A tyrosine on one of the target's helices lay at the heart of this site, met by side chain and backbone alike from a 112-residue nanobody. The target was a helix-turn-helix domain protein from the Vibrio harveyi group. All structures and binding effects here were computed, not measured.

Target: MTTQTNRDQFIQNNADKMSAQEMATKLGIQKASLIAHARKKGIELVKENSLKQNVSKRSQEEIDLFVRKIHSMSVKRTATEIAEDLDISKGYVLSLAERNKIELTFNNLIAEIKKLATENKSAQEVASIVNLSTSHVYKLAQIYKISFKRNSIAELKWDTQQAVQLYLVQKKPFNKVLETFGLEKASKDVREFVRSDLYNGVFNTVFN

Starting nanobody: EVQLVESGGGLVQAGGSLRLSCVASGIDIAGDDMAWYRQPPGNERDWVATIMLISTTYADSVKGRFTVSRDNAKNTLYLQMNSLEPEDTATYYCWDDFEDIWGQGTLVTVSS

Predicted starting complex, target first:
Amino acid sequence: MTTQTNRDQFIQNNADKMSAQEMATKLGIQKASLIAHARKKGIELVKENSLKQNVSKRSQEEIDLFVRKIHSMSVKRTATEIAEDLDISKGYVLSLAERNKIELTFNNLIAEIKKLATENKSAQEVASIVNLSTSHVYKLAQIYKISFKRNSIAELKWDTQQAVQLYLVQKKPFNKVLETFGLEKASKDVREFVRSDLYNGVFNTVFN
Amino acid sequence: EVQLVESGGGLVQAGGSLRLSCVASGIDIAGDDMAWYRQPPGNERDWVATIMLISTTYADSVKGRFTVSRDNAKNTLYLQMNSLEPEDTATYYCWDDFEDIWGQGTLVTVSS
Repeated sequence: MTTQTNRDQFIQNNADKMSAQEMATKLGIQKASLIAHARKKGIELVKENSLKQNVSKRSQEEIDLFVRKIHSMSVKRTATEIAEDLDISKGYVLSLAERNKIELTFNNLIAEIKKLATENKSAQEVASIVNLSTSHVYKLAQIYKISFKRNSIAELKWDTQQAVQLYLVQKKPFNKVLETFGLEKASKDVREFVRSDLYNGVFNTVFN
Repeated sequence: EVQLVESGGGLVQAGGSLRLSCVASGIDIAGDDMAWYRQPPGNERDWVATIMLISTTYADSVKGRFTVSRDNAKNTLYLQMNSLEPEDTATYYCWDDFEDIWGQGTLVTVSS
């Protein structure tokens, strides 16, 4: 009973990455017995030829798994991130998505944010268009190196290290920090931009 | 519509406790600096406590007795008030720093 259950679990866990002969050898049984048992339990085994060819090509089961994972990640990760998570090339991710008609919606989201930034939209306007918070748009822009020229920090009288000192050490709430830089009546877009910069500076100071 | 709604006020005996709630709608308060203020009858609005990104500050008069906290999942700011004194009698207001908006207030009366 426990030996049979452990055998079933071993076969189930390894069927997609070991040949039937390798599994049979490790279990101490005949290859034919393993194959018959796997069929009875509905466990699909890879063929030995498929495993020997894995240096140059992948089994259909592995391809199907990649396709399912790409589909599930397509709304929350870029093609690059999906490739890193799956340990495959970005080109292969894009190829599988194209062949299986998977729209990489998150990758399109980043491209749209970048396009809108080049159209001189503020982060707040972009956030409204793509249905995200402005804070989330600033976070993505930092990660993907997208500049919002209209609210560029280089054009503001804003000093990140001084702002962090006021906020973190002197415990001045955000609006008091803004007053120090003459930004207390700045637009919501500017205030969101500098708040994101301040918070990144605080996190870098506290956690690095 | 962006709105802060306070609740939990009422009549309490001196030495008692109350917990005030401030429920936000139309904004996500996670990460916003927020504060509690109070206005005693016939007096100016006084600062009580502020919650910031990684710190919390209190007026000297409430330090050790009051605790501010936030539940981001419920989009709610709390003020736990312990060891209440008659001088704590006031209308209590929730404020969001970034949006510069106030709630309508909730009355706390502490009797001797």

Numbering runs sequentially along each chain, not by an antibody scheme. Residues named here up to 100 are the binder's, and those from 139 onward are the target's.

That tyrosine, Y199, met G31 and D33 of CDR1 and L53 of CDR2, while CDR3 lay against N175 and the helix bearing K188, R191 and R195. Each candidate was built on the incumbent, the best design so far, and compared with it.

## Candidate 1

G31→F + I54→L was predicted to stabilize the complex. In CDR1, F31 merely kept glycine's backbone hydrogen bond to Y199. In CDR2, L54 held on to V206 and traded L168 for V202, which L53 released. These shifts did not reveal which swap helped, and both entered the incumbent.

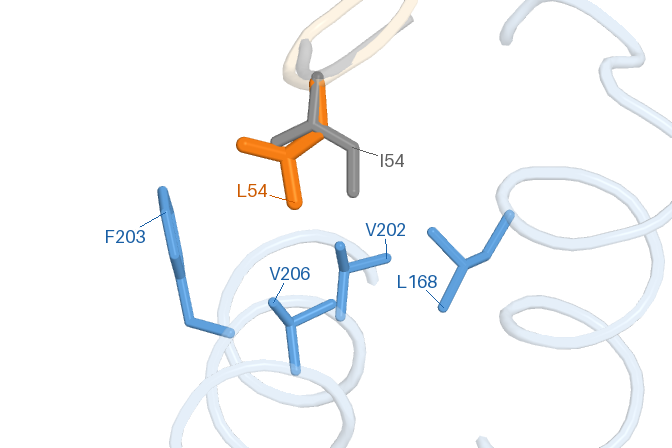
I54→L near L168, V202, F203 and V206, with the old side chain gray, the new one orange and target residues blue. Throughout, dashed lines are the polar contacts of just the one model drawn; the text goes by what most predictions agree on, which may be fewer bonds.

## Candidate 2

With F31→I + S55→L, predicted affinity rose. I31 kept the backbone bond and nestled against R195 and Y199, as phenylalanine had not. L55 added L168 to serine's contact with K171, and L53 regained V202. Better nonpolar coverage at either position could explain the gain, and both swaps were carried forward.

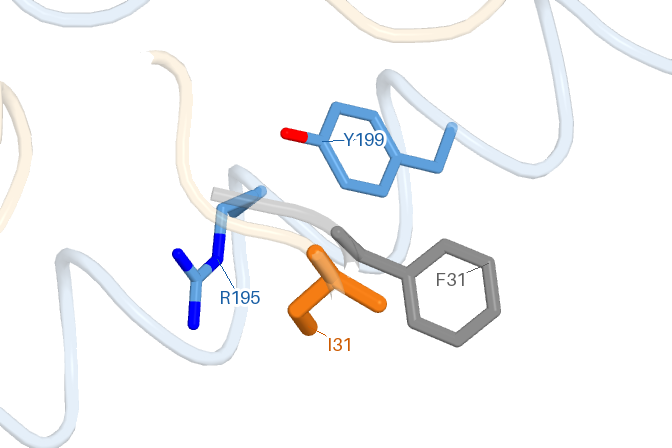
F31→I beside target R195 and Y199.

## Candidate 3

D32→Q scored far below the incumbent. The CDR1 aspartate's salt bridge with R195 became a neutral hydrogen bond, and I31 lost its packing against Y199. The negative charge itself appeared to matter, beyond the ability to accept a hydrogen bond.

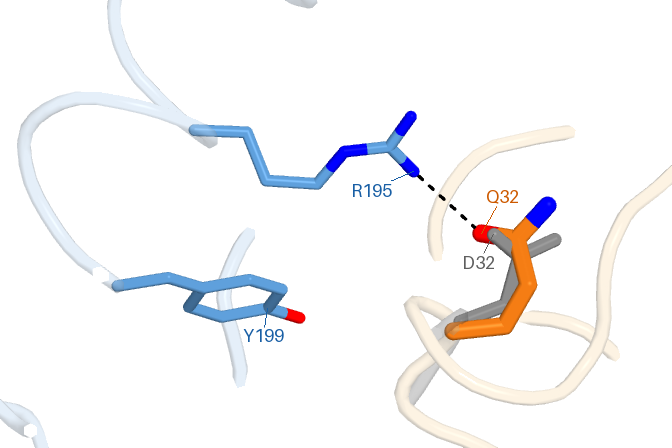
D32→Q with target R195 and Y199.

## Candidate 4

The predicted effect of L53→V + F98→D was strongly negative, and the binder could not be placed reliably. L53 had rested among Y167, Y199, V202 and F203, and F98 against F174, K188, R191, E192 and R195. Both swaps shrank a well-surrounded side chain, so either might have been responsible.

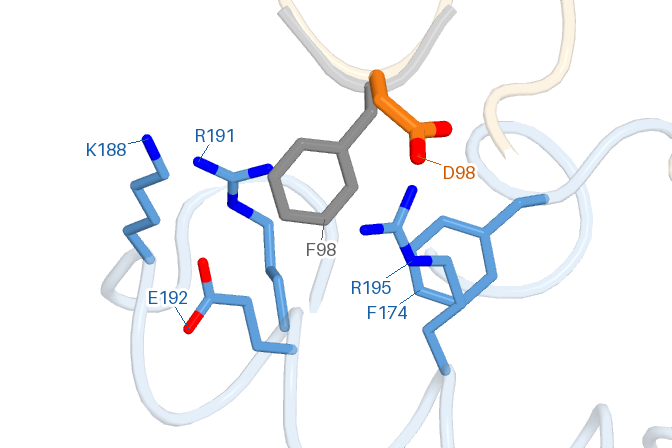
F98→D overlaid on the earlier pose, among F174, K188, R191, E192 and R195.

## Candidate 5

F98→D alone was predicted to destabilize the complex severely, again leaving the binding mode uncertain. It was therefore enough to account for the preceding loss. Although basic residues line this pocket, their long stems and F174 presumably suit a ring better than a short carboxylate.

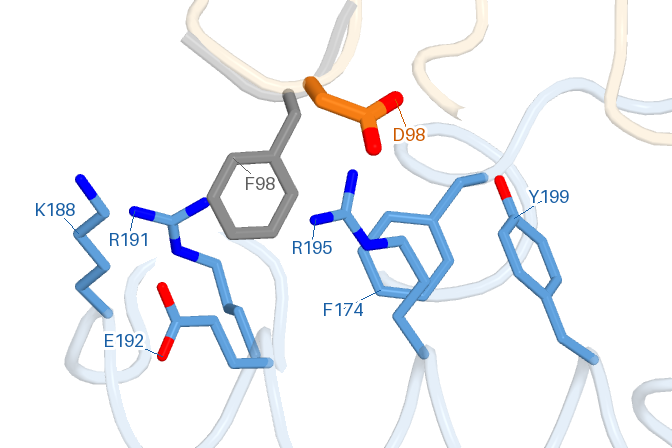
F98→D overlaid on the earlier pose, near F174, R191, E192, R195 and Y199.

## Candidate 6

D100→R scored above the incumbent. The CDR3 aspartate had made no lasting contact, whereas arginine hydrogen-bonded to N175 and the E184 backbone and lay along R191. That reach apparently outweighed the nearness of two positive charges. The backbone of D28 also bonded to K139, and R100 joined the incumbent.

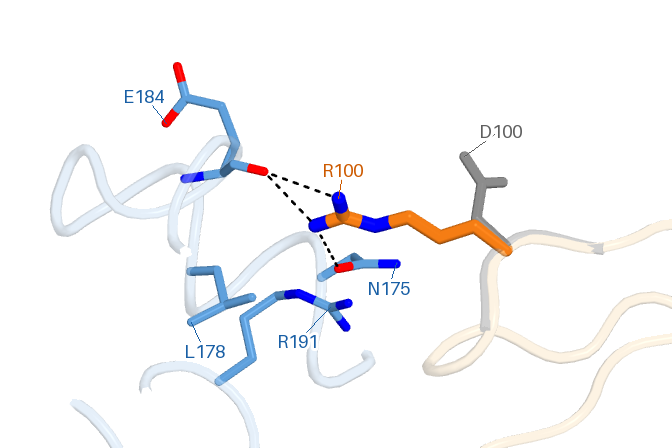
D100→R near N175, L178, E184 and R191, with the old binder overlaid on the new pose.

## Candidate 7

Predicted affinity fell with L55→Y + D97→E. Y55 kept leucine's partners and bonded to the L168 backbone, while E97 preserved CDR3's bonding to N175 and reached P173. However, the D28–K139, D33–P173 and L53–V202 contacts disappeared, suggesting that the larger side chains nudged neighboring loops.

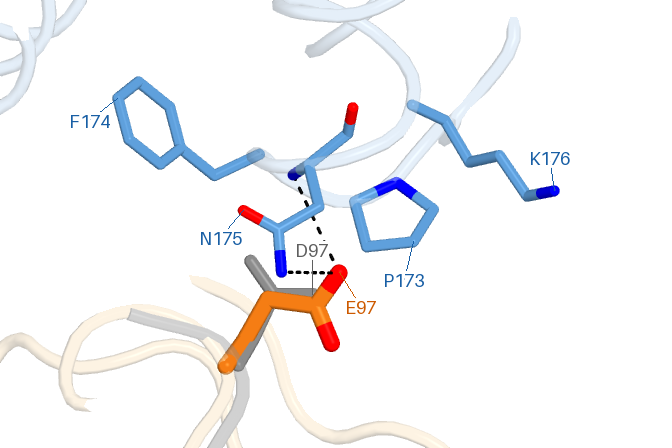
D97→E alongside target P173, F174, N175 and K176.

## Candidate 8

D32→K + T57→L was predicted to destabilize the complex greatly. In the incumbent, D32 formed salt bridges with both K139 and R195. Lysine lost them and put a like charge beside R195, while I31 lost its backbone bond to Y199. In CDR2, L57 added P173 to threonine's contact with K171. Given the glutamine result, charge reversal was the likelier cause.

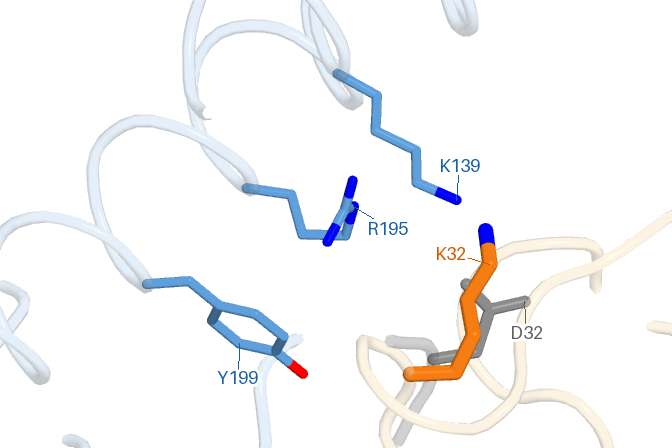
D32→K with target K139, R195 and Y199.

## Candidate 9

For I31→M + D32→I, the predicted effect was negative. I31 had fitted against K139, Q142, R195 and Y199, but methionine offered only a backbone bond to R195. I32 just grazed R195 and Y199, with no salt bridges. This pair cost less than glutamine alone had at 32, a difference the contacts left unexplained.

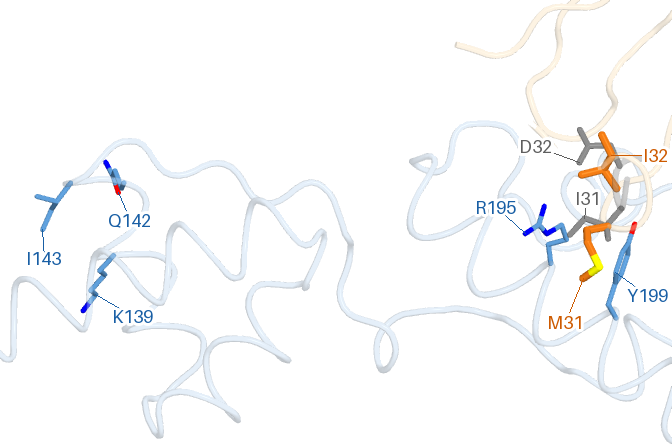
I31→M + D32→I near K139, Q142, I143, R195 and Y199.

## Candidate 10

L53→K + R100→E scored well below the incumbent, by a large margin. K53 retained the backbone bond to Y167 and the aromatic neighbors but lost V202, and it brought a charge into a largely nonpolar pocket. E100 only brushed N175, giving up arginine's hydrogen bonds. Either change could have been costly.

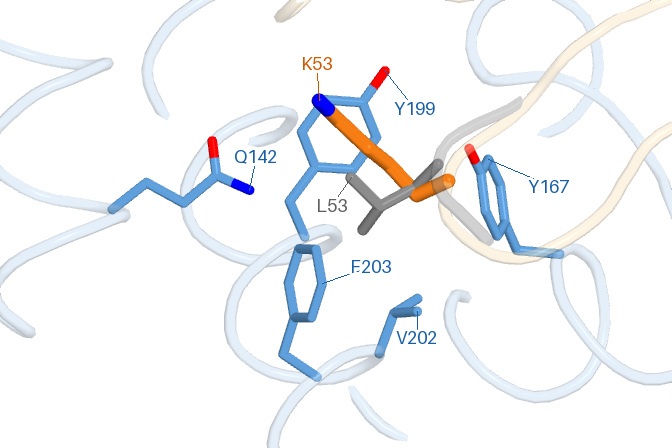
L53→K among Q142, Y167, Y199, V202 and F203.

## Candidate 11

T50→S left predicted affinity essentially unchanged. Neither side chain at this CDR2 position touched the target consistently, and D33's lost contact with P173 seemed to matter little. The incumbent kept T50.

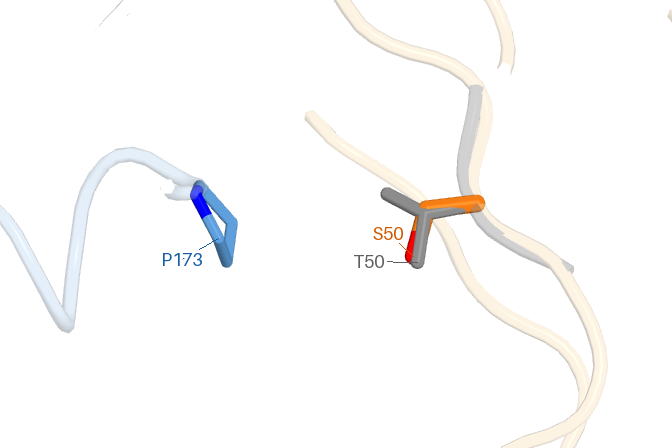
T50→S near target P173.

## Candidate 12

With D33→R, predicted affinity fell sharply, and no dependable placement emerged. D33 had hydrogen-bonded to Y167, Y199 and the F174 backbone. Arginine, much longer and a donor rather than an acceptor, probably could not fit that network.

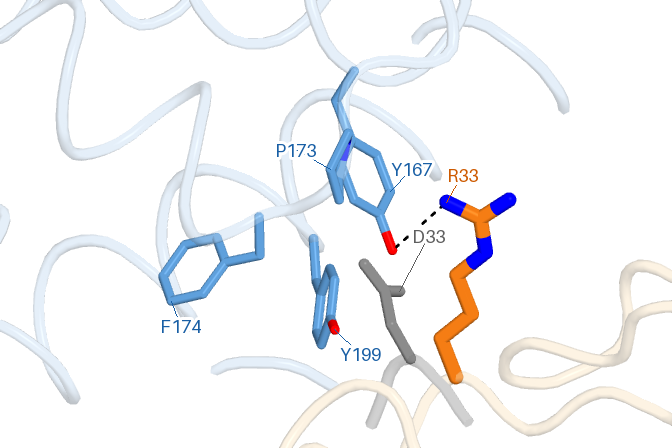
D33→R beside Y167, P173, F174 and Y199.

## Candidate 13

I31→F + R100→Q was predicted to destabilize the complex. F31 again offered only the backbone bond to Y199. Q100 leaned on N175 without arginine's hydrogen bonds or its contact with R191, and D97 lost a backbone bond to N175. Both positions gave something up, so their shares were unclear.

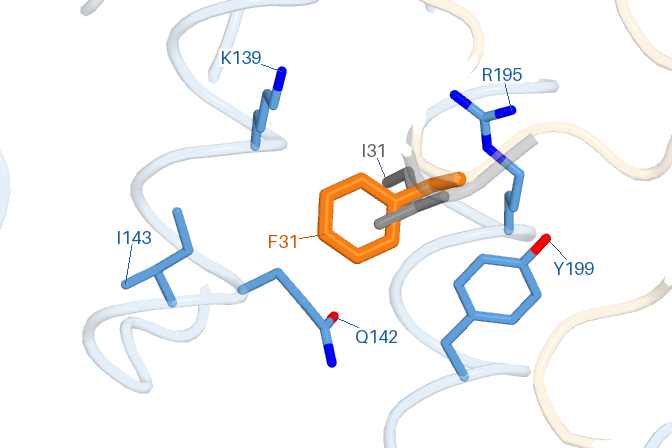
I31→F near K139, Q142, I143, R195 and Y199.

## Candidate 14

The predicted effect of I31→L + R100→E was negative. Leucine kept the backbone bond to Y199 but none of isoleucine's packing, hinting that branching near the backbone suited this spot. E100 bonded to N175 but missed E184 and R191. The loss was milder than when E100 accompanied K53, casting suspicion on that lysine.

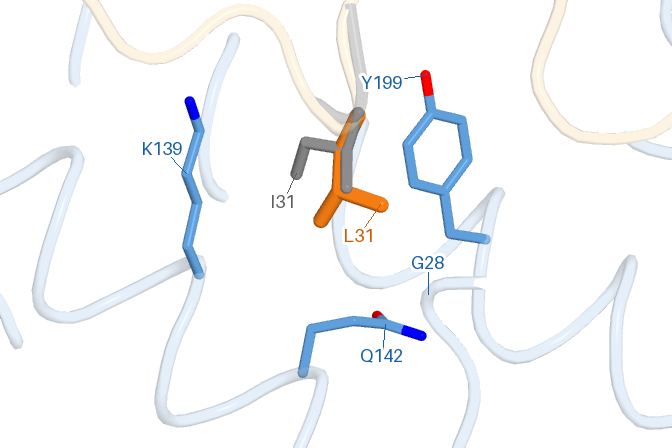
I31→L near K139, Q142 and Y199, with the old binder overlaid on the new pose.

## Candidate 15

F98→Q scored far below the incumbent. Glutamine hydrogen-bonded to E192 and R195 but abandoned F174, K188 and R191. The disturbance reached CDR1, where D32 lost its salt bridge with R195 and I31 its backbone bond to Y199. The ring may both fill the pocket and hold R195 in place for CDR1.

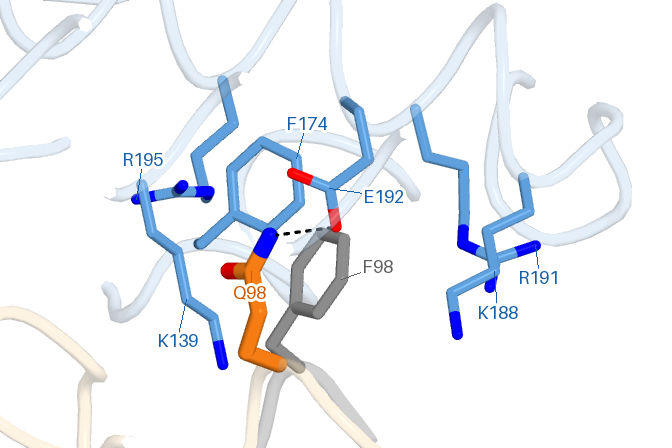
F98→Q among F174, K188, R191, E192 and R195.

## Candidate 16

Predicted affinity dropped steeply with M52→G + R100→Q, and the modelled complex could not be trusted. In CDR2, M52 had spanned Y167, K171, K172 and P173, which glycine has no side chain to cover. Q100 had appeared earlier with a smaller loss, so removing methionine was the more probable cause.

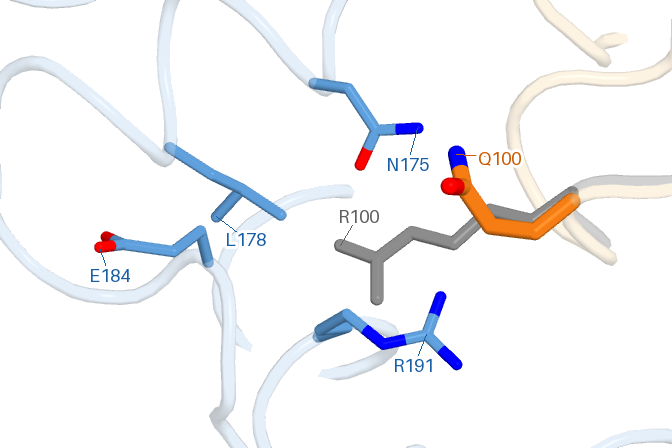
R100→Q overlaid on the earlier pose, near N175, L178, E184 and R191.

## Candidate 17

L53→I + L54→I scored about level with the incumbent. I53 kept Y167, Y199 and F203 but released V202, while I54 added L168 and F203 to leucine's V202 and V206. The patch seemed to accept either pair of isomers, and the leucines stayed.

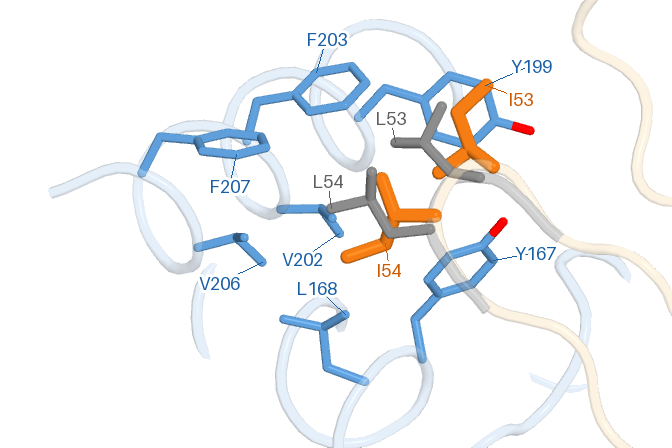
L53→I + L54→I against Y167, L168, Y199, V202, F203, V206 and F207.

## What the predictions favor

Candidate 6 was the best overall, carrying G31→I + I54→L + S55→L + D100→R. It scored far above the starting nanobody, with a confidently predicted interface.

Final nanobody: EVQLVESGGGLVQAGGSLRLSCVASGIDIAIDDMAWYRQPPGNERDWVATIMLLLTTYADSVKGRFTVSRDNAKNTLYLQMNSLEPEDTATYYCWDDFERIWGQGTLVTVSS

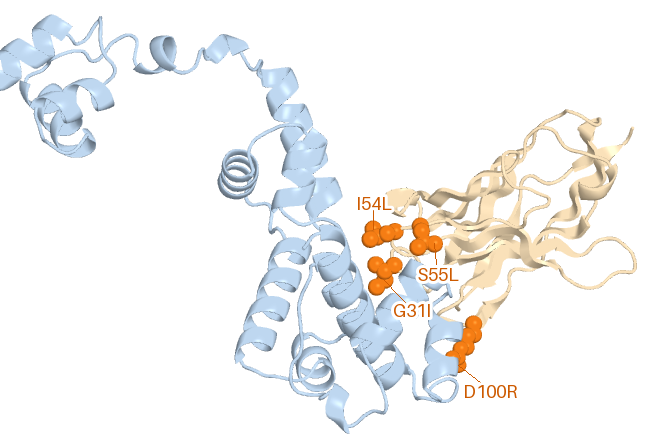
The final complex, with the target pale blue, the binder pale orange and side chains differing from the start as orange spheres.

In CDR1, the predictions favored aspartate at 32, facing K139 and R195, and at 33, bonding to Y167, Y199 and the F174 backbone. Isoleucine packed best at 31, though it was never tested alone.

In CDR2, they favored nonpolar side chains: methionine at 52 over the stretch from Y167 to P173, leucine or isoleucine at 53 and 54 against the patch around V202 and F203, and leucine at 55 beside L168. This evidence came from paired swaps.

In CDR3, they favored phenylalanine at 98 between F174 and the R191–R195 helix, and arginine at 100 reaching N175 and E184, with D97 bonded to N175 and the unvaried E99 paired with K139 and K188.

The predictions argued against removing the acid at 32, placing arginine at 33 or making 98 polar, and less directly against stripping the side chain from 52 or burying a charge at 53.